Shaping a minibinder against NusB

The target is NusB, a bacterial transcription antitermination protein, here from Pseudomonadota. The site is a largely helical surface with neighbouring loops, where aromatic and aliphatic side chains lie among charged ones.

Target sequence: MSGTAERRRGNGARALARKLALQSLYRWQLNPCPWQDLVLEFDLAEEAPRTDREHFTSLVRTVAEQREELDAQLAQWLDRPPAELDPVEHAALWIGLAELRSHPEIPFRVAITEAVGLARRFGATDGHKFVNAVMDRAARALRPHEH

Starting binder, 69 residues: DLEQQIRDLEEFLGKIEEPIEQLEEELAEAEEAGDDARAEKLRGRIERARKVYAERQAVLEELRELAAQ

Here is the predicted structure of the unmutated complex.
């Protein structure tokens, strides 16, 4: 009982971290800044007390510090340059890839489902189908033993 | 949930207004300084950001119409 309730609250707090990271990374694409500024902005958000701050910070730091490497990997699974992606879908892919690469405690199906969900909520029409196809390929490459 | 989709888009659009305004201010500064290369890059970024905004605002309006039915 207690453990299940804590897992549900932890899952909700992590889901909020992904949502806020998507919004922050979209903004960051418009107005580049050090990732630490994104965390400062996060700390002022109304949702911050309910959000997994450590996960939010890990996501935005990883993307900001490893953007070129993440885009080089994405390019292997894309039919166009990463620079031509819808910026919301691009951010969703960055988050999903960061989780697949750096968060083994997150099952790959969760990383895919969450990235697709972000694209469904905030992306262009049918962008979630595109994100799903790319994330499926990423998970096969990065999590072969989990399959 | 239609209401949650509406709230998500409203929140997203509300958070990106200020960043777009900041880009427009930077463009005005680049134009005043005669920095044509920077101004052109900023114009492209602003155009792309406004297009994304308009596309998401159109989706929001469609969702609102569905919710009113």
């Amino acid at each position: 009982m207690s453990g299940t309730a804590e897992r549900r609250r932890g899952n909700g707090a992590r889901a909020l971290a992904r949502k806020l990271a998507l919004q922050s990374l979209y903004r960051w694409q418009l107005n580049p800044c050090p990732w630490q500024d994104l965390v400062l902005e996060f700390d002022l958000a109304e949702e911050a007390p309910r959000t997994d701050r450590e996960h939010f910070t890990s996501l935005v730091r990883t993307v900001a510090e490893q953007r070129e490497e993440l885009d080089a990997q994405l390019a292997q699974w894309l039919d166009r340059p990463p620079a031509e992606l819808d910026p919301v879908e691009h951010a969703a892919l960055w988050i999903g890839l960061a989780e697949l690469r750096s968060h083994p405690e997150i099952p790959f199906r969760v990383a895919i489902t969450e990235a697709v969900g972000l694209a469904r909520r905030f992306g262009a029409t049918d962008g979630h189908k595109f994100v799903n196809a790319v994330m499926d390929r990423a998970a096969r490459a990065l999590r072969p033993h989990e399959h | 949930d239609l209401e949650q989709q509406i709230r998500d888009l409203e929140e997203f659009l509300g958070k990106i207004e200020e960043p777009i305004e900041q880009l427009e201010e930077e463009l005005a500064e680049a134009e005043e300084a005669g920095d044509d290369a920077r101004a052109e890059k900023l114009r492209g970024r602003i155009e792309r950001a406004r297009k994304v905004y308009a596309e998401r605002q159109a989706v929001l309006e469609e969702l609102r119409e569905l919710a009113a039915q």

Every structure here is computed, and each effect on binding is a judgement of that modelled interface, never a measurement.

The binder meets the site with two helices. On the first, F12 rests against the target's Y26, V88 and F122, while D8, E11 and K15 make polar contacts and P19 and L23 reach the target's R27, L30 and N31. On the second, V52 touches the target's Y26 and P87, and R56 reaches its loops. Substitutions always refer to the binder, and each is made on, and compared with, the best design so far.

What does R56->Y do to the binder's affinity for the target? Predicted affinity falls sharply. Binder R56 forms a salt bridge with the target's D86, hydrogen-bonds to the backbone of F122 and lies along G123 and A124. With tyrosine, the binder cannot be placed reliably, so there are no new contacts to read. A rigid, neutral ring probably cannot stand in for arginine's reach, charge and hydrogen-bond donors. The starting design stays.

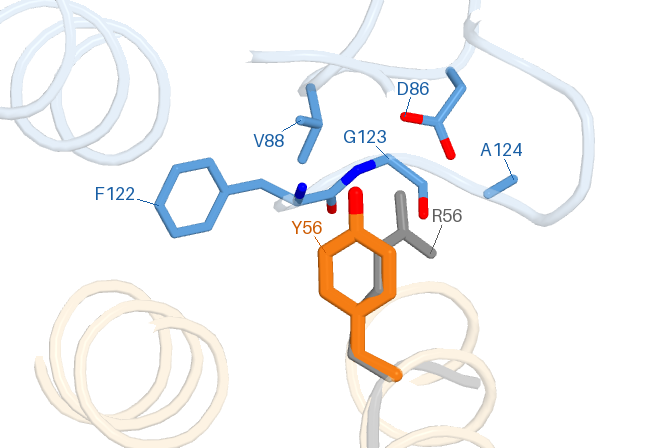
R56->Y laid onto the earlier design's pose, with the old side chain in gray, the new one in orange and the target's D86, V88, F122, G123 and A124 in blue. Dashes in these pictures mark polar contacts in a single prediction; the discussion ignores those that don't recur across predictions.

Do A49->P and R56->M together favour binding or disfavour it? They strongly disfavour it in the prediction. Binder A49 touches the target's L30 and R56 holds the loops, but the variant has no dependable position on the target. Proline tends to disrupt a helix, and methionine has length without arginine's polar tip. Either could be responsible, and neither is kept.

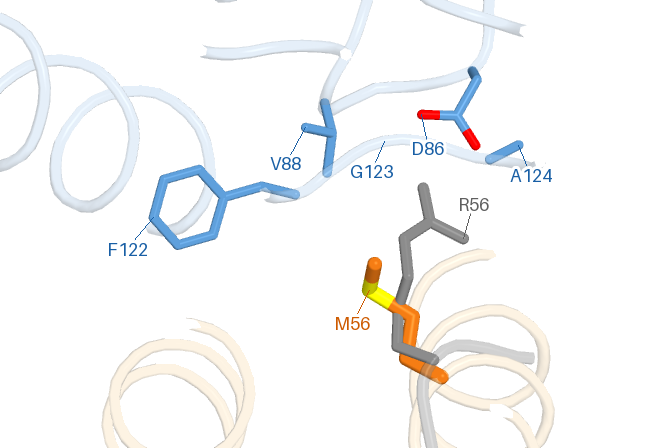
R56->M laid onto the earlier design's pose, near the target's D86, V88, F122, G123 and A124.

Is the variant with L9->N and L23->E worth pursuing for binding? No, it is predicted to bind far worse. Binder L9 only grazes the target's R121, whereas L23 sits against L30 and N31. Once both leucines become polar, the modelled arrangement is uncertain. Glutamate may be a poor neighbour for the target's greasy L30, but the two effects cannot be separated, and both leucines stay.

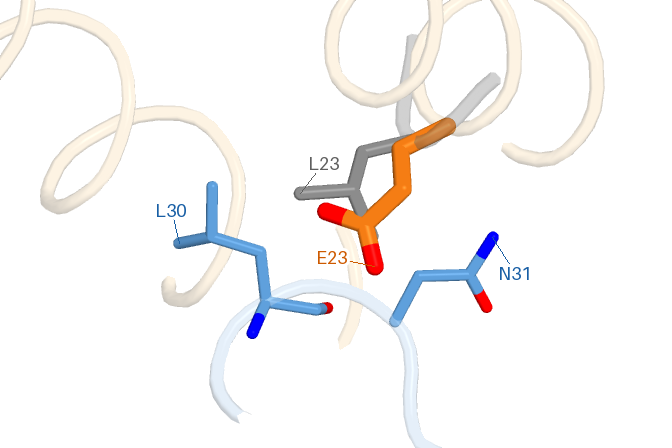
L23->E beside the target's L30 and N31.

Is the binder worse after G44->R than the best design so far? No, it is predicted to bind better. Neither glycine nor arginine makes a lasting contact with the target here, so direct contacts do not explain the gain. Elsewhere, binder R45 now touches the target's L30, and R56 adds a hydrogen bond to the backbone of G123. Glycine is a weak helix former, so replacing it may steady the second helix. G44->R is carried forward.

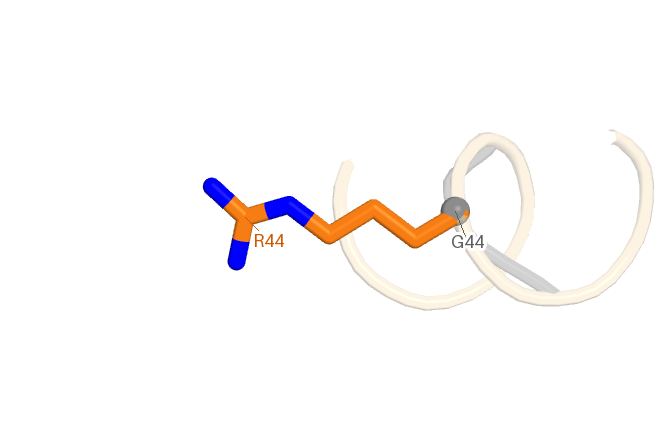
G44->R, with no target residue close enough to be drawn.

Should we worry that R48->Q might wreck binding? No, it is expected to enhance it. Binder R48 hydrogen-bonds to the backbone of the target's A83 and L85, and glutamine gives this up to settle against P87. The shorter, neutral side chain may simply fit this edge more comfortably, a reminder that hydrogen bonds do not always earn their place. R48->Q joins G44->R in the best design so far.

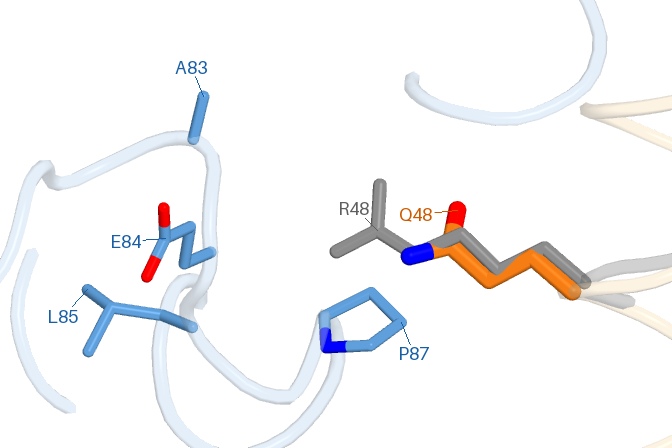
R48->Q near the target's A83, E84, L85 and P87.

How does K15->I affect affinity? Computed affinity decreases. Binder K15 donates a hydrogen bond to the target's Q23. Isoleucine still touches Q23 but has no polar group to offer its amide, and in this pose the nonpolar contact apparently does not repay the loss. The lysine stays.

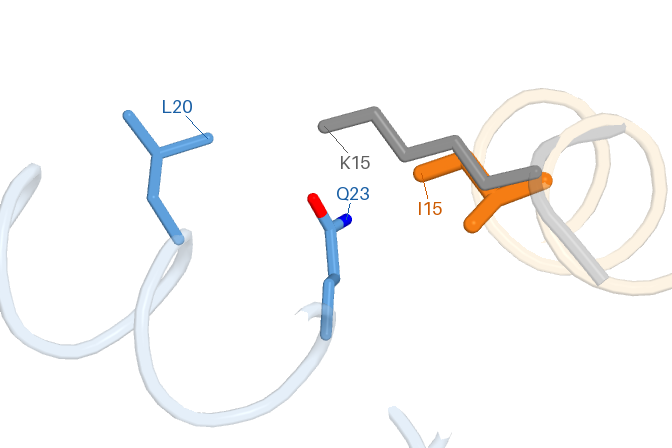
K15->I next to the target's L20 and Q23.

Does pairing P19->Y with Q22->R favour binding or disfavour it? The pair is predicted to disfavour it heavily. Binder P19 lies against the target's R27, and Q22 just brushes N31. The variant yields no trustworthy placement. It adds bulk and a positive charge near the target's R27, but this design cannot show which matters, and the pair is dropped.

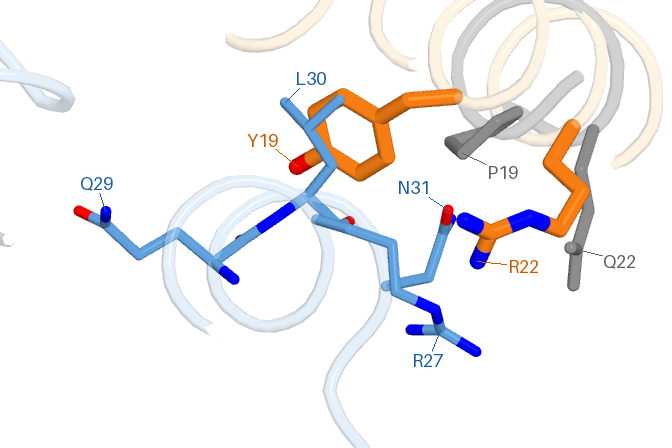
P19->Y and Q22->R laid onto the earlier design's pose, near the target's R27, Q29, L30 and N31.

Is a design with D8->E and L9->V worth pursuing? No, its modelled binding is worse. The longer glutamate preserves binder D8's salt bridge with the target's R121 and its contact with F122, and also pairs with K19. Valine, however, loses binder L9's faint touch on R121 and F122. Nearby, binder F12 gains contact with the target's Q23 while K15 loses its hydrogen bond to it. An extra salt bridge evidently does not guarantee a gain, though neither substitution can be blamed alone. Both are set aside.

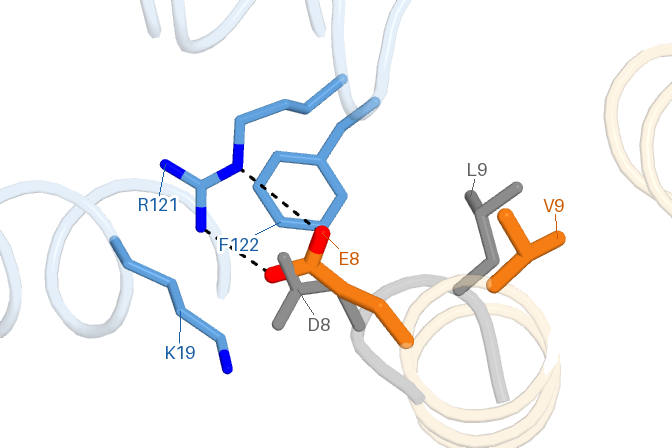
D8->E and L9->V facing the target's K19, R121 and F122.

Does P19->Y by itself make a worse binder than the best design so far? Yes, it is predicted to bind much worse. Where proline touches only the target's R27, tyrosine contacts R27, L30 and N31 and hydrogen-bonds to the R27 backbone. Binder R45 also picks up N31, and F12 picks up Q23. Yet binder L23 and A49 both lose the target's L30, suggesting that the ring, lying this way, displaces useful nonpolar packing. It is not adopted.

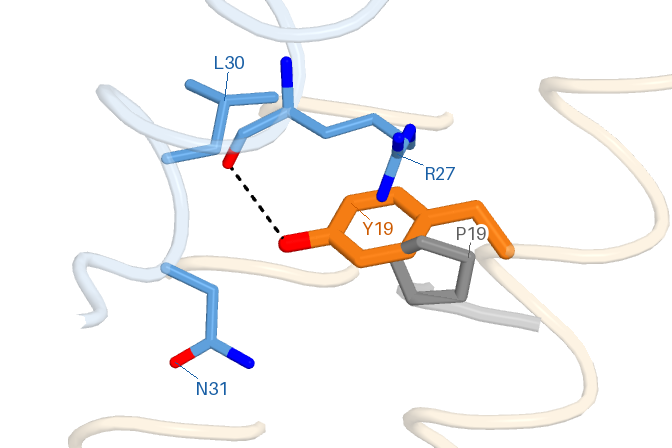
P19->Y among the target's R27, L30 and N31.

Is there reason to fear that V52->A might wreck binding? Yes, binding is predicted to worsen greatly. Binder V52 spans the target's Y26 and P87, whereas alanine reaches only P87. Trimming the side chain probably leaves a gap beside Y26, with nothing else moving in to cover the ring. Valine is retained.

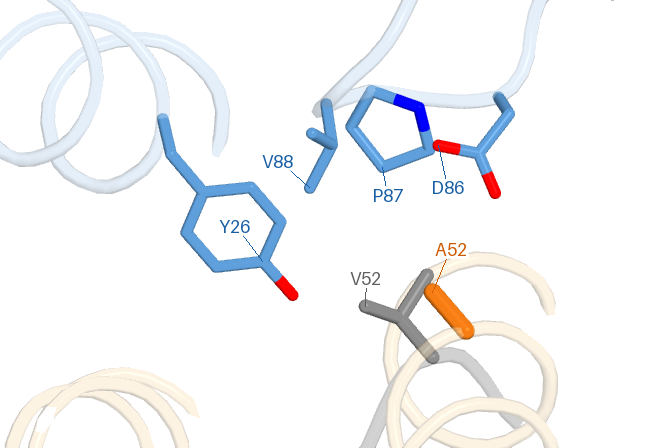
V52->A beside the target's Y26, D86, P87 and V88.

What effect does K15->Y have on affinity? The predicted affinity drops. Tyrosine lies against the target's Q23 and R27 but, like isoleucine, does not keep the lysine's hydrogen bond to Q23. With the rest of the interface as it stands, that bond seems more useful than a wider contact. The best design so far is unchanged.

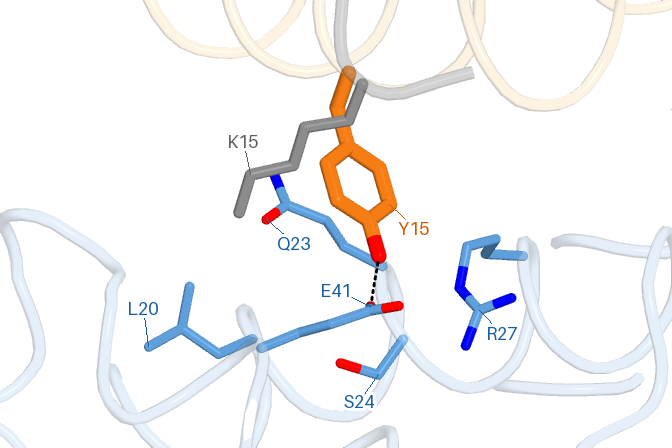
K15->Y near the target's L20, Q23, S24, R27 and E41.

Does L9->T favour binding or disfavour it? By prediction it disfavours it strongly. Binder L9 merely skims the target's R121 and F122, yet with threonine the binder has no reliable placement. Such light contacts do not explain the result. Leucine may support the binder's own fold, which would also fit the setbacks in the designs carrying asparagine or valine here. L9 stays.

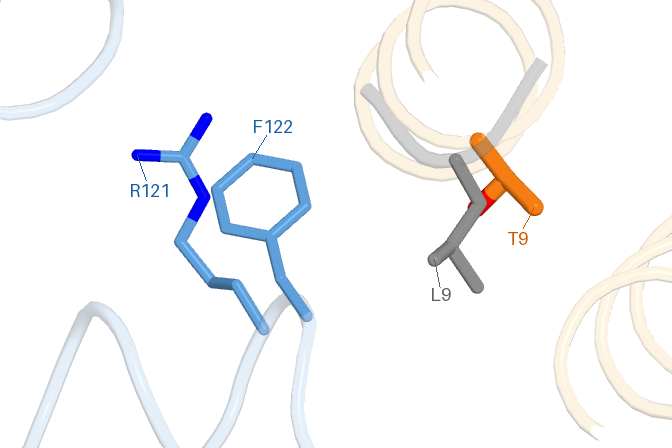
L9->T near the target's R121 and F122.

Is the R56->H variant worth pursuing for binding? No, it is expected to bind far worse. By now binder R56 pairs with the target's D86 and hydrogen-bonds to the backbone of both F122 and G123. With histidine, the complex becomes too uncertain to interpret. Histidine is polar but shorter and mostly neutral, so, like tyrosine and methionine, it probably cannot do the work of arginine's tip. Arginine remains.

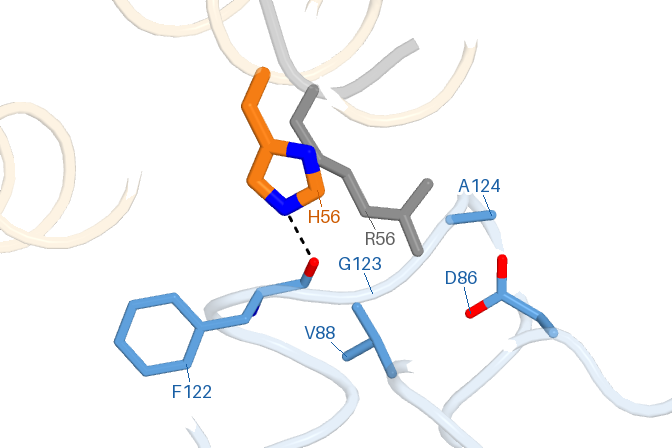
R56->H near the target's D86, V88, F122, G123 and A124.

Does F12->Y leave the binder worse than the best design so far? Yes, its computed binding is much worse. Binder F12 nestles among the target's Y26, V88 and F122, and the tyrosine version finds no convincing position. The only addition is a hydroxyl, so this nonpolar pocket likely has no room or no partner for it. Phenylalanine is kept.

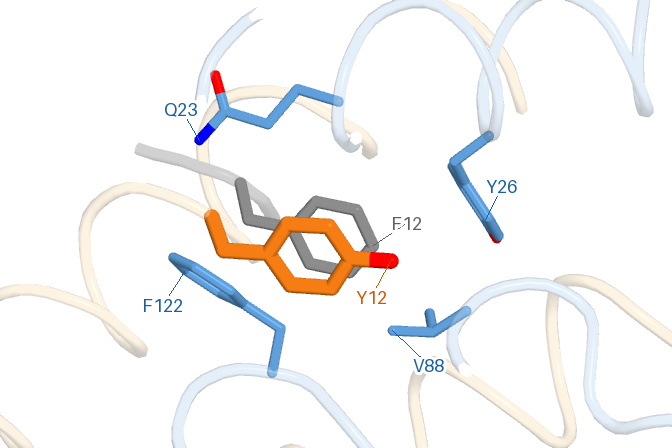
F12->Y among the target's Q23, Y26, V88 and F122.

Should we worry that K15->I and P19->Y together might wreck binding? No, they are predicted to enhance it greatly, although each is unfavourable alone. The binder shifts on the target. Binder I15 trades the lysine's hydrogen bond for a fit against the target's Q23, Y26 and R27. Binder Y19 leaves R27, where proline sits, and lies against Y26, L30 and P87, a more nonpolar setting than it finds on its own.

The shift also brings binder F12 against the target's Q23, and binder D8 against K19 and near the like-charged E47. Binder E11 loses its salt bridge with the target's K19, A49 leaves L30, and V52 leaves Y26. The likely lesson is that the two larger nonpolar surfaces pay off only in a shared new pose, where they take over the covering of Y26. Both are carried forward.

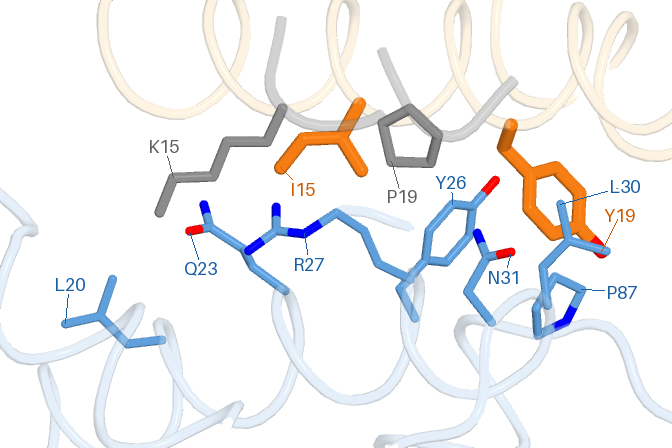
K15->I and P19->Y with the target's L20, Q23, Y26, R27, L30, N31 and P87.

How does E55->D change affinity? Predicted affinity decreases steeply. In the shifted pose, binder E55 hydrogen-bonds to the backbone and side chain of the target's T125 and also rests against that residue. Aspartate keeps the hydrogen bonds but, being a carbon shorter, loses the close packing. Reach appears to matter as well as charge, although this small difference may not explain so large a fall. Glutamate stays.

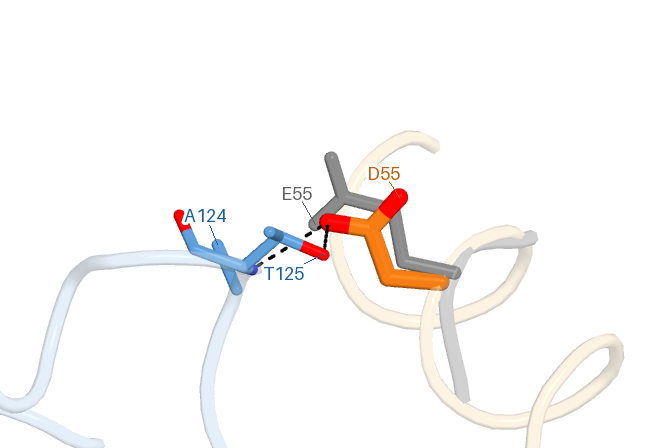
E55->D beside the target's A124 and T125.

The best design overall carries K15->I, P19->Y, G44->R and R48->Q. It is predicted to bind far better than the start, and its interface is modelled with confidence.

Final binder: DLEQQIRDLEEFLGIIEEYIEQLEEELAEAEEAGDDARAEKLRRRIEQARKVYAERQAVLEELRELAAQ

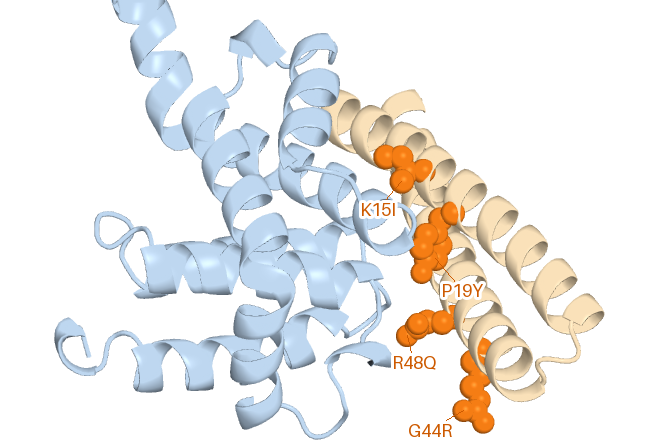
The whole final complex, with the target in pale blue, the binder in pale orange and the side chains that differ from the start as orange spheres.

What, then, does NusB want from a binder? The predictions favour a nonpolar centre around the target's Y26. Binder position 12 suits phenylalanine, set against the target's Y26, V88 and F122. Isoleucine at 15 and tyrosine at 19 extend that patch towards the target's R27, L30 and P87, but only as a pair. Binder L23 also covers L30, and V52, which is favoured over alanine in the earlier pose, ends up against the target's G123 and A124.

Around the centre, the predictions favour polar side chains of the right length. Arginine at binder position 56 donates hydrogen bonds to the backbone of the target's R120, R121 and G123 in the final pose, where it no longer pairs with D86. Glutamate at 55 reaches the target's T125, aspartate at 8 pairs with K19 and R121, and glutamine at 48 sits by D86. Leucine at 9 and arginine at 44 are favoured too, perhaps for supporting the binder's helices.

The predictions argue against replacing binder R56, adding a hydroxyl to F12, shortening V52 or E55, making L9 smaller or polar, and introducing I15 or Y19 without its partner.